Nanobody substitutions against an HTH LytTR-type domain from Flavihumibacter

The surface this nanobody covers is made of a helix, a neighbouring strand and the loops beside them, and it mixes basic side chains with nonpolar ones. It belongs to an HTH LytTR-type domain-containing protein from an unclassified Flavihumibacter. All structures and binding effects described here are computed, and none is measured.

Target sequence: MDTALVLLCIQRRLHKINVQEILFLKASGRYCTLHTDSKKIKMLLNLGKLSQQLPARHFSRVHRGYLVAWEKIKQITSKWILIGNEKIPLTRGGRKILFQLLSC

Starting nanobody: QVQLVESGGGLVQAGGSLRLSCVVSGSIFRPYTMGWYRQAPGKQRELVAAIQDGGATSYVDSVKGRFTISKDNAKKTVYLQMNSLKPEDTADYFCNLDFDDDDDTEVWGQGTQVTVSS

Folding the sequences together gives this model.
Amino acid sequence: MDTALVLLCIQRRLHKINVQEILFLKASGRYCTLHTDSKKIKMLLNLGKLSQQLPARHFSRVHRGYLVAWEKIKQITSKWILIGNEKIPLTRGGRKILFQLLSC
Amino acid sequence: QVQLVESGGGLVQAGGSLRLSCVVSGSIFRPYTMGWYRQAPGKQRELVAAIQDGGATSYVDSVKGRFTISKDNAKKTVYLQMNSLKPEDTADYFCNLDFDDDDDTEVWGQGTQVTVSS
Repeated sequence: MDTALVLLCIQRRLHKINVQEILFLKASGRYCTLHTDSKKIKMLLNLGKLSQQLPARHFSRVHRGYLVAWEKIKQITSKWILIGNEKIPLTRGGRKILFQLLSC
Repeated sequence: QVQLVESGGGLVQAGGSLRLSCVVSGSIFRPYTMGWYRQAPGKQRELVAAIQDGGATSYVDSVKGRFTISKDNAKKTVYLQMNSLKPEDTADYFCNLDFDDDDDTEVWGQGTQVTVSS
């Protein structure tokens, strides 16, 4: 059972976010947007630092600008993944990490 | 310029263990994914295990539970701990690096031979 909550400091306020609700994080300039089933949270923090605060067993970087919850992927091809309502590009590095999903 | 140098291969009896090392030289300012590949004589090179700079890992089914990929950022080194070795693990083992921002650039090491005798 994984009920881990992540405390994120966003604009000097603490947010408790259930890891199981997170779909993906998207880099956008200096900001990173955390996408859940119900909302988006914009944070002044880069994706690399955020990936270090999230449990690595649940999240994989599939492109330099996207960190995804692999248990939330709806569809995967060699070129992209579908998660929530987004098609996200999948790089060679991402394919190495997610290759078992590709072989099913 | 990034270069990869493997070490730690050798001859070992079935059931034994080896630890492979891949030392990364040069500066990396881009997100990347590293992997270990192996190639047995007459076979295609295959992915064995991979690790991202953020720590996510993957393994091919035939090595799950026996092999562990890890990294030491201070030493710029990626390891492959290989336990419960079988003769079918005999191969040249290669370290590889992909940058996560393009598919046109990858870096390979020269390889290190692992031989598992029965």

Numbering runs sequentially along each chain and follows no antibody scheme. Every substitution is made in the nanobody, and each mutant is compared with the baseline, the best design up to that point.

The Ala50→Gly substitution is predicted to compromise affinity for the target. Ala50, in CDR2, rests against target Lys96. The mutant cannot be placed with confidence, but losing the methyl group probably removes some support for the lysine's hydrocarbon stem.

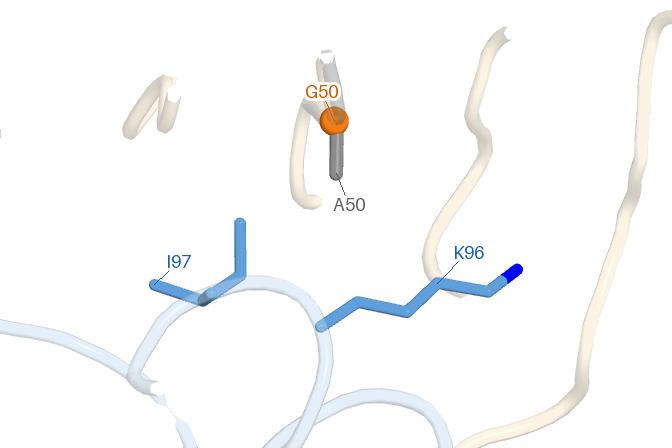
Ala50→Gly laid onto the earlier pose near target Lys96 and Ile97, with the old side chain gray, the new one orange and target residues blue. Dashes in these pictures mark polar contacts in a single prediction; the text counts only contacts that most of the models share.

Engineered into the baseline, Thr33→Pro greatly loosens predicted binding. This CDR1 threonine lies against Gly93 and Lys96 of the target helix. Proline has neither a hydroxyl nor a backbone NH and may distort the loop, though no reliable pose emerges to confirm this.

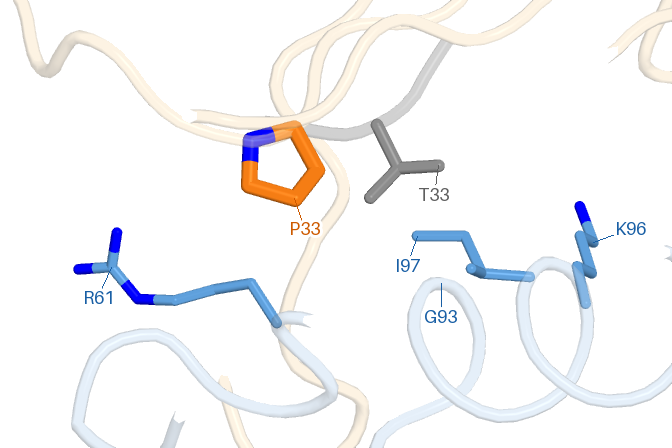
Thr33→Pro near target Arg61, Gly93, Lys96 and Ile97.

The Asp100→Glu mutant is set against the baseline, and its computed binding is inferior. Asp100, in CDR3, touches target Arg61. The mutant's placement is uncertain, but since the charge is unchanged, the longer reach of the acid may be what fits poorly.

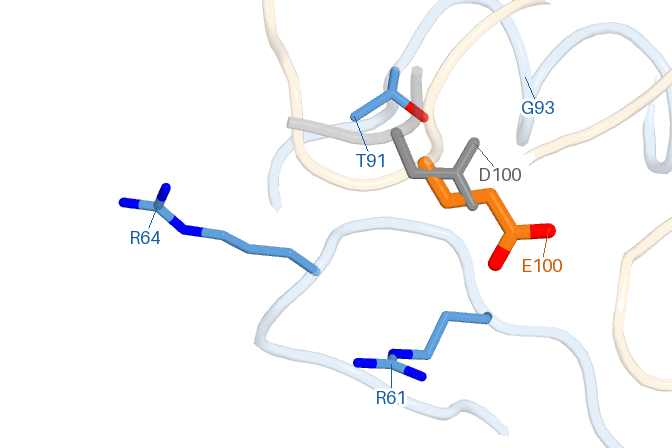
Asp100→Glu near target Arg61, Arg64, Thr91 and Gly93.

Gly54→Lys compromises predicted affinity. This CDR2 glycine only grazes target Ser51 and Ala56, and the mutant has no dependable pose. A long, positive side chain may be unwelcome so near a basic surface.

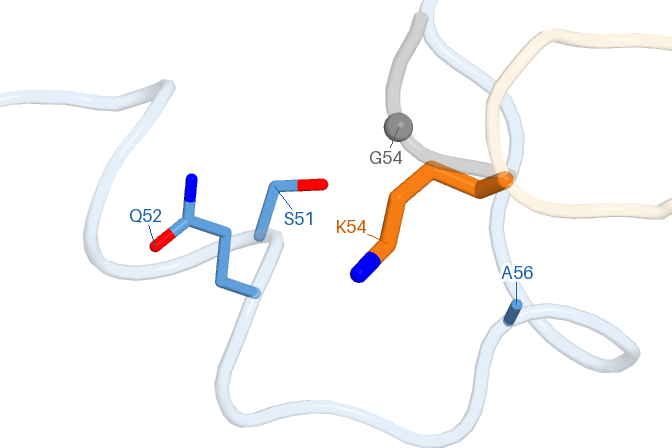
Gly54→Lys near target Ser51, Gln52 and Ala56.

Introduced into the baseline, Asp101→Thr preserves modelled binding. Both residues lean on target Arg64 from CDR3, so a negative charge seems unnecessary here. With no gain, the starting design remains the baseline.

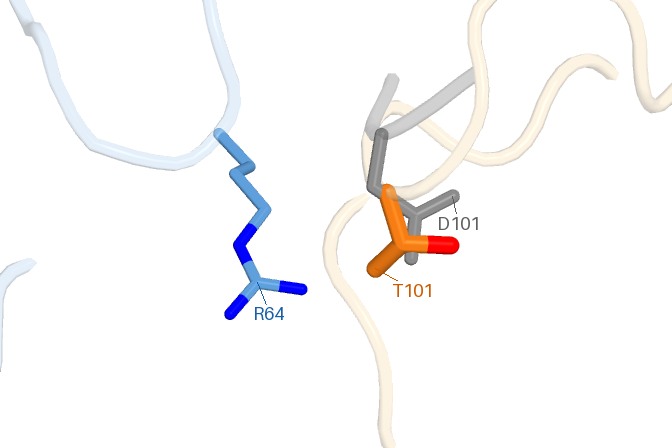
Asp101→Thr near target Arg64.

Set against the baseline, the Met34→Asp mutant shows superior predicted binding and is carried forward. This CDR1 position hardly reaches target Lys96 with either side chain. The new contacts appear in CDR3, where Asp98 now lies against target Lys96 and Asp100 against target Arg64, which suggests an indirect effect on the loops. Residue 34 usually points into a nanobody's core, so an acid there could carry a folding cost.

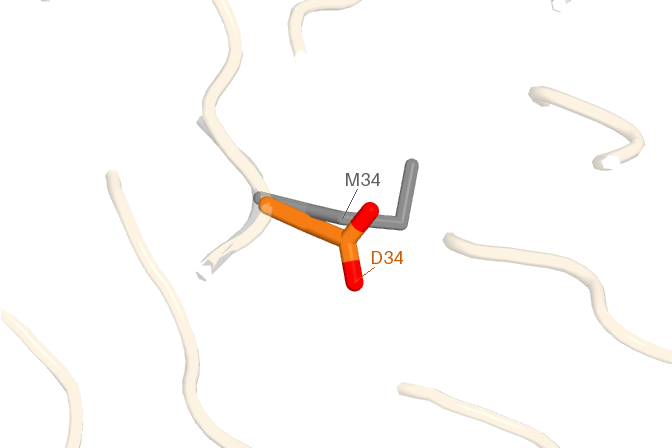
Met34→Asp, with no target residue close enough to be drawn.

Pro31→Ile is predicted to compromise affinity severely. In the baseline, this CDR1 proline sits against target Arg61 and Arg64. The mutant yields no trustworthy pose, and isoleucine may simply be too bulky for the space by the two arginines.

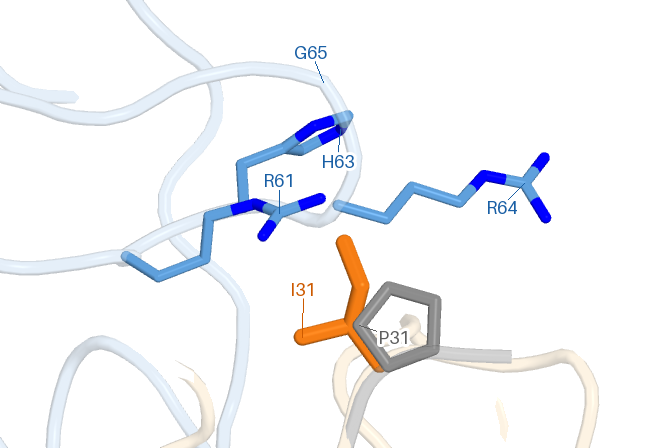
Pro31→Ile near target Arg61, His63, Arg64 and Gly65.

Built into the baseline, Gln52→Asn sharply loosens computed binding. The nanobody's Gln52, in CDR2, hydrogen-bonds to the backbone of target Arg61 and contacts both that residue and target Ile97. Asparagine offers the same amide one carbon shorter, so it probably falls short of the strand, although the mutant's position is unresolved.

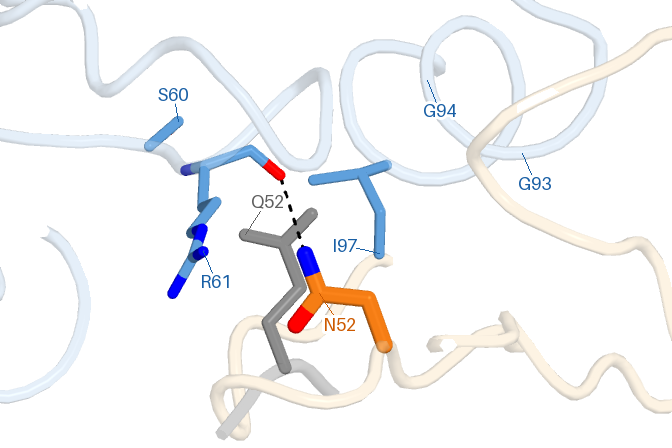
Gln52→Asn near target Ser60, Arg61, Gly93, Gly94 and Ile97.

The Ser58→Trp mutant is far inferior to the baseline in predicted binding. Ser58, in CDR2, hydrogen-bonds to the backbone of target Lys96 and touches target Ile97. No convincing complex is found, and an indole is likely too large for a spot so close to the helix.

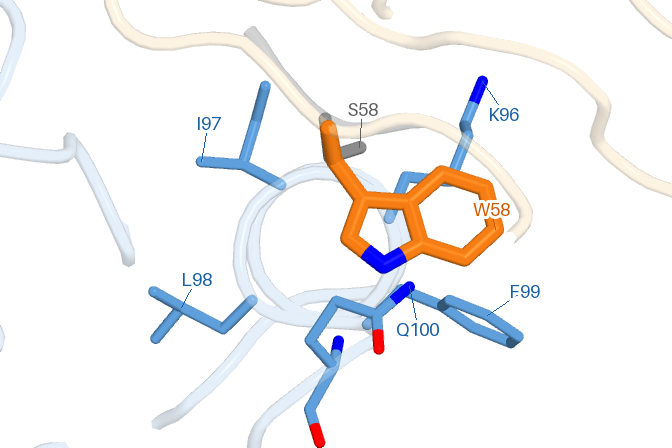
Ser58→Trp laid onto the earlier pose near target Lys96, Ile97, Leu98, Phe99 and Gln100.

Asp98→Lys is expected to compromise affinity heavily. From CDR3, Asp98 forms salt bridges with target Arg92 and Lys96. The mutant cannot be docked reliably, and reversing the charge presumably turns attraction into repulsion.

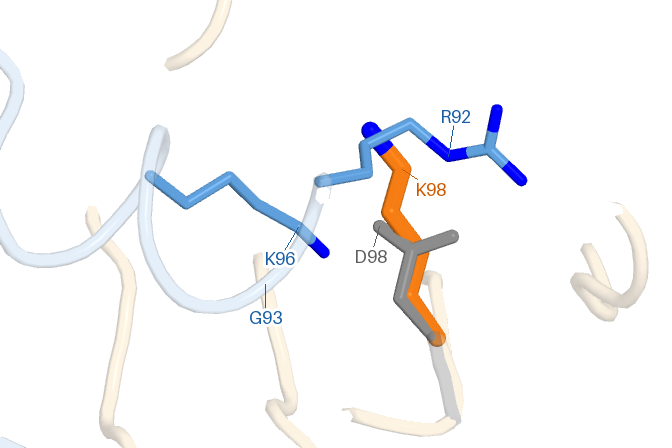
Asp98→Lys laid onto the earlier pose near target Arg92, Gly93 and Lys96.

Engineered into the baseline, Asn96→Ser greatly loosens modelled binding. The nanobody's Asn96, at the base of CDR3, hydrogen-bonds to the target's Lys96. Serine may be too short to keep that bond, though the mutant's contacts remain uncertain.

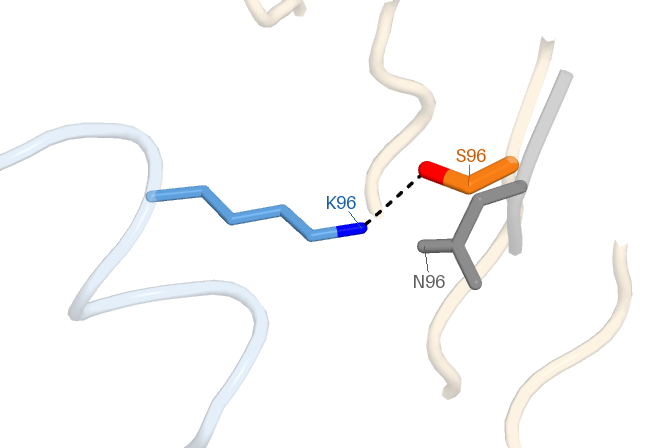
Asn96→Ser near target Lys96.

Against the baseline, the Asp100→Leu mutant has superior predicted binding, and it is kept alongside Asp34. In this baseline, Asp100 forms a salt bridge with target Arg61, touches target Arg64 and shares a backbone-to-backbone hydrogen bond with it. Leucine gives up the salt bridge but keeps the backbone bond and nestles against target Arg61, His63 and Arg64. Nearby, nanobody Asp104 gains a hydrogen bond to the backbone of target Arg92. Taken with the glutamate result, this suggests that covering the arginine stems and the histidine ring is worth more here than pairing charges.

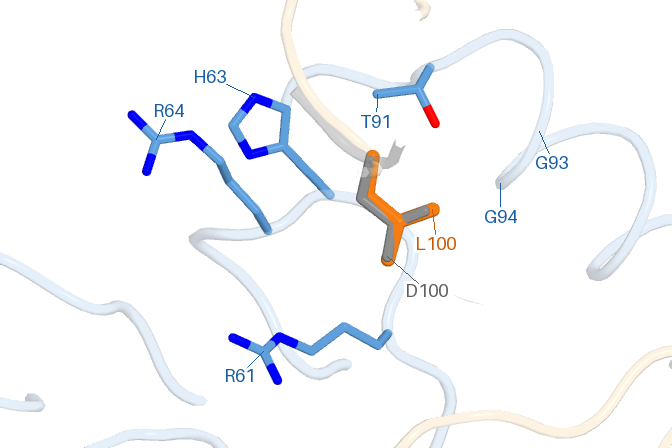
Asp100→Leu near target Arg61, His63, Arg64, Thr91, Gly93 and Gly94.

Asp98→Lys, now made in the Leu100 baseline, severely compromises predicted affinity. Here Asp98 touches only target Gly93, and the mutant again has no credible pose. Broken salt bridges therefore cannot be the whole explanation, and a positive charge near target Arg92 and Lys96 is probably harmful in itself.

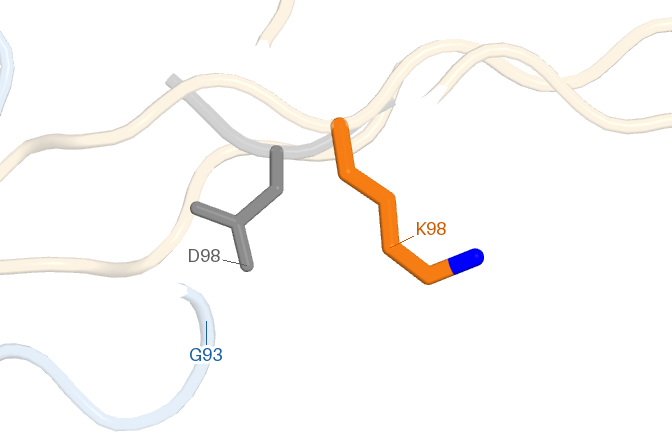
Asp98→Lys near target Gly93.

Placed in the baseline, Glu106→His greatly loosens computed binding. Glu106, late in CDR3, forms a salt bridge with target Arg92. Histidine still touches the arginine but lacks the negative charge, so the ion pair appears to be what matters.

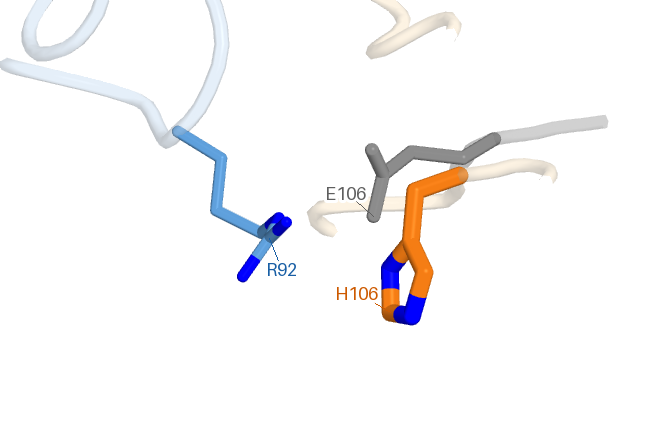
Glu106→His near target Arg92.

The Asp101→Arg mutant is compared with the baseline, and its predicted binding is inferior. The contact with target Arg64 disappears, and the new arginine merely brushes target Thr91. Since neutral threonine is tolerated here, repulsion from the target's arginine or excess length is the likely cause.

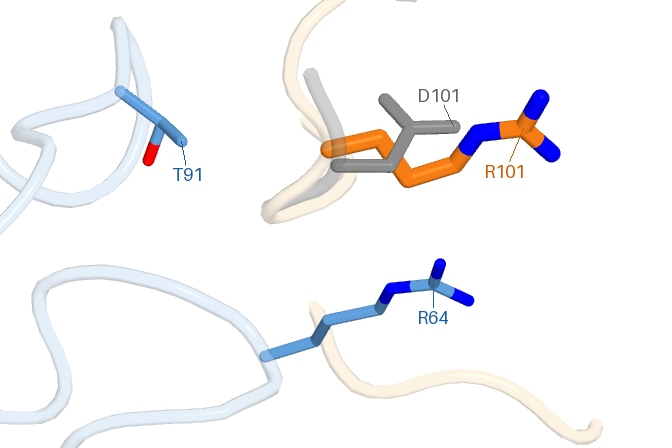
Asp101→Arg near target Arg64 and Thr91.

Gly54→Thr boosts predicted affinity and joins Asp34 and Leu100 in the baseline. Like glycine, threonine only skims target Ser51 and Ala56, so the contacts do not explain the gain. It may steady CDR2 without bringing the length and charge of lysine.

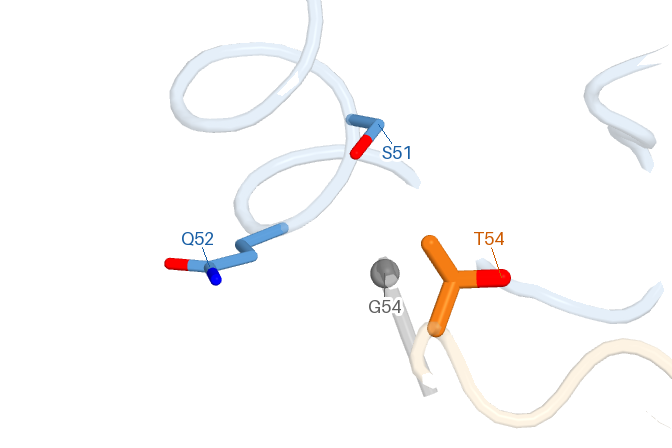
Gly54→Thr near target Ser51 and Gln52.

Engineered into the baseline, Pro31→Val preserves modelled binding, and the proline stays. Valine meets target Arg61 and Arg64 just as proline does. The ring thus seems dispensable, and the contrast with the larger isoleucine suggests a size limit, although the two are tested in different baselines.

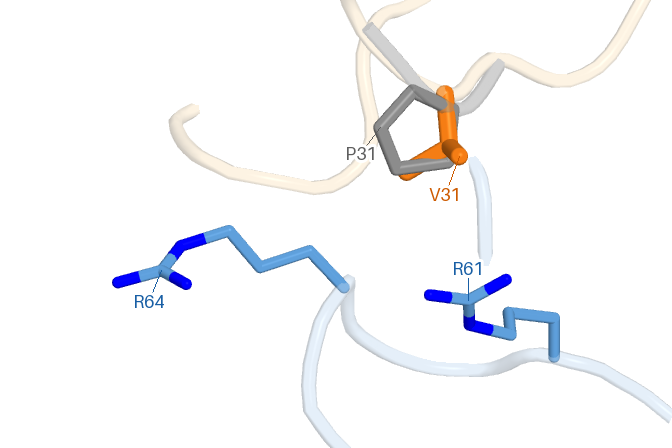
Pro31→Val near target Arg61 and Arg64.

The Asp103→Gly mutant is indistinguishable from the baseline in computed binding and is not adopted. Asp103, in CDR3, touches target Thr91 and Arg92, hydrogen-bonds with Arg92 and forms a salt bridge with target Arg95. Glycine holds no consistent contact, and nanobody Asp101 also loses its contact with target Arg64. These losses do not show in the outcome, perhaps because exposed polar contacts gain little over contact with water.

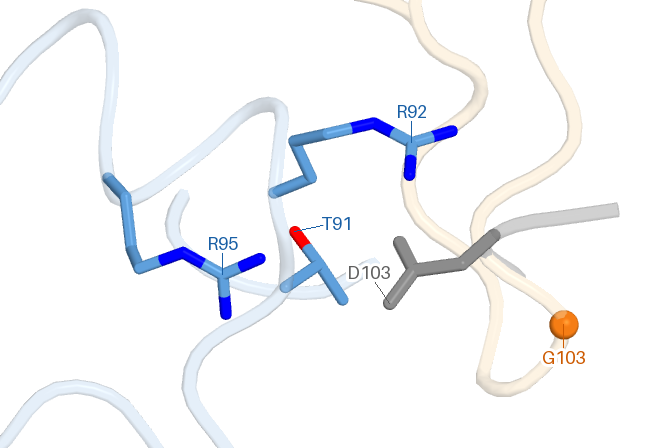
Asp103→Gly near target Thr91, Arg92 and Arg95.

The best design overall carries Met34→Asp, Asp100→Leu and Gly54→Thr. It is predicted to bind far better than the starting nanobody, with moderate confidence in the modelled interface.

Final nanobody: QVQLVESGGGLVQAGGSLRLSCVVSGSIFRPYTDGWYRQAPGKQRELVAAIQDTGATSYVDSVKGRFTISKDNAKKTVYLQMNSLKPEDTADYFCNLDFLDDDDTEVWGQGTQVTVSS

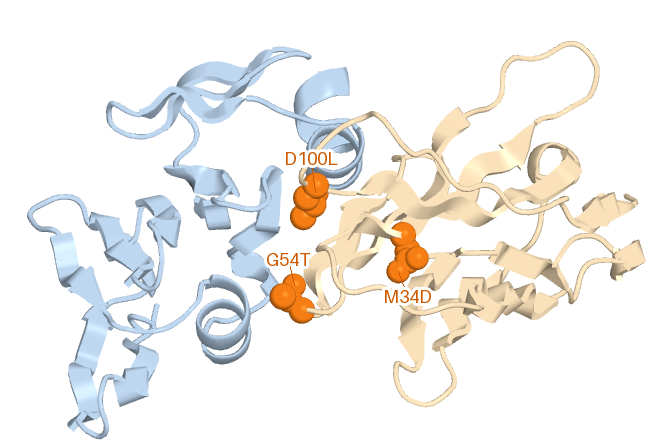
The final complex, with the target pale blue, the nanobody pale orange and the side chains that differ from the start as orange spheres.

On the target helix, the predictions favor a binder that surrounds Lys96 and answers Arg92 with negative charge. In the final nanobody, Thr33, Ala50 and the framework residues Tyr37 and Leu47 lie against that lysine, and Asn96 hydrogen-bonds to it. Asp98 forms salt bridges with both target residues, and Glu106 with the arginine. Further along, a small residue such as Ser58 suits the approach to target Ile97 and Phe99.

On the strand and adjoining loop, around target Arg61, His63 and Arg64, the predictions favor shape over charge: leucine at nanobody position 100, a compact proline or valine at 31, and glutamine's full reach at 52. Asp34 and Thr54 are also favored, for reasons that direct contacts leave unclear, while the acids at 101 and 103 each look replaceable. The changes to avoid in the nanobody are positive charge at 54, 98 or 101, loss of the acid at 106, glutamate at 100, proline at 33, extra bulk at 31 or 58, and shorter side chains at 50, 52 or 96.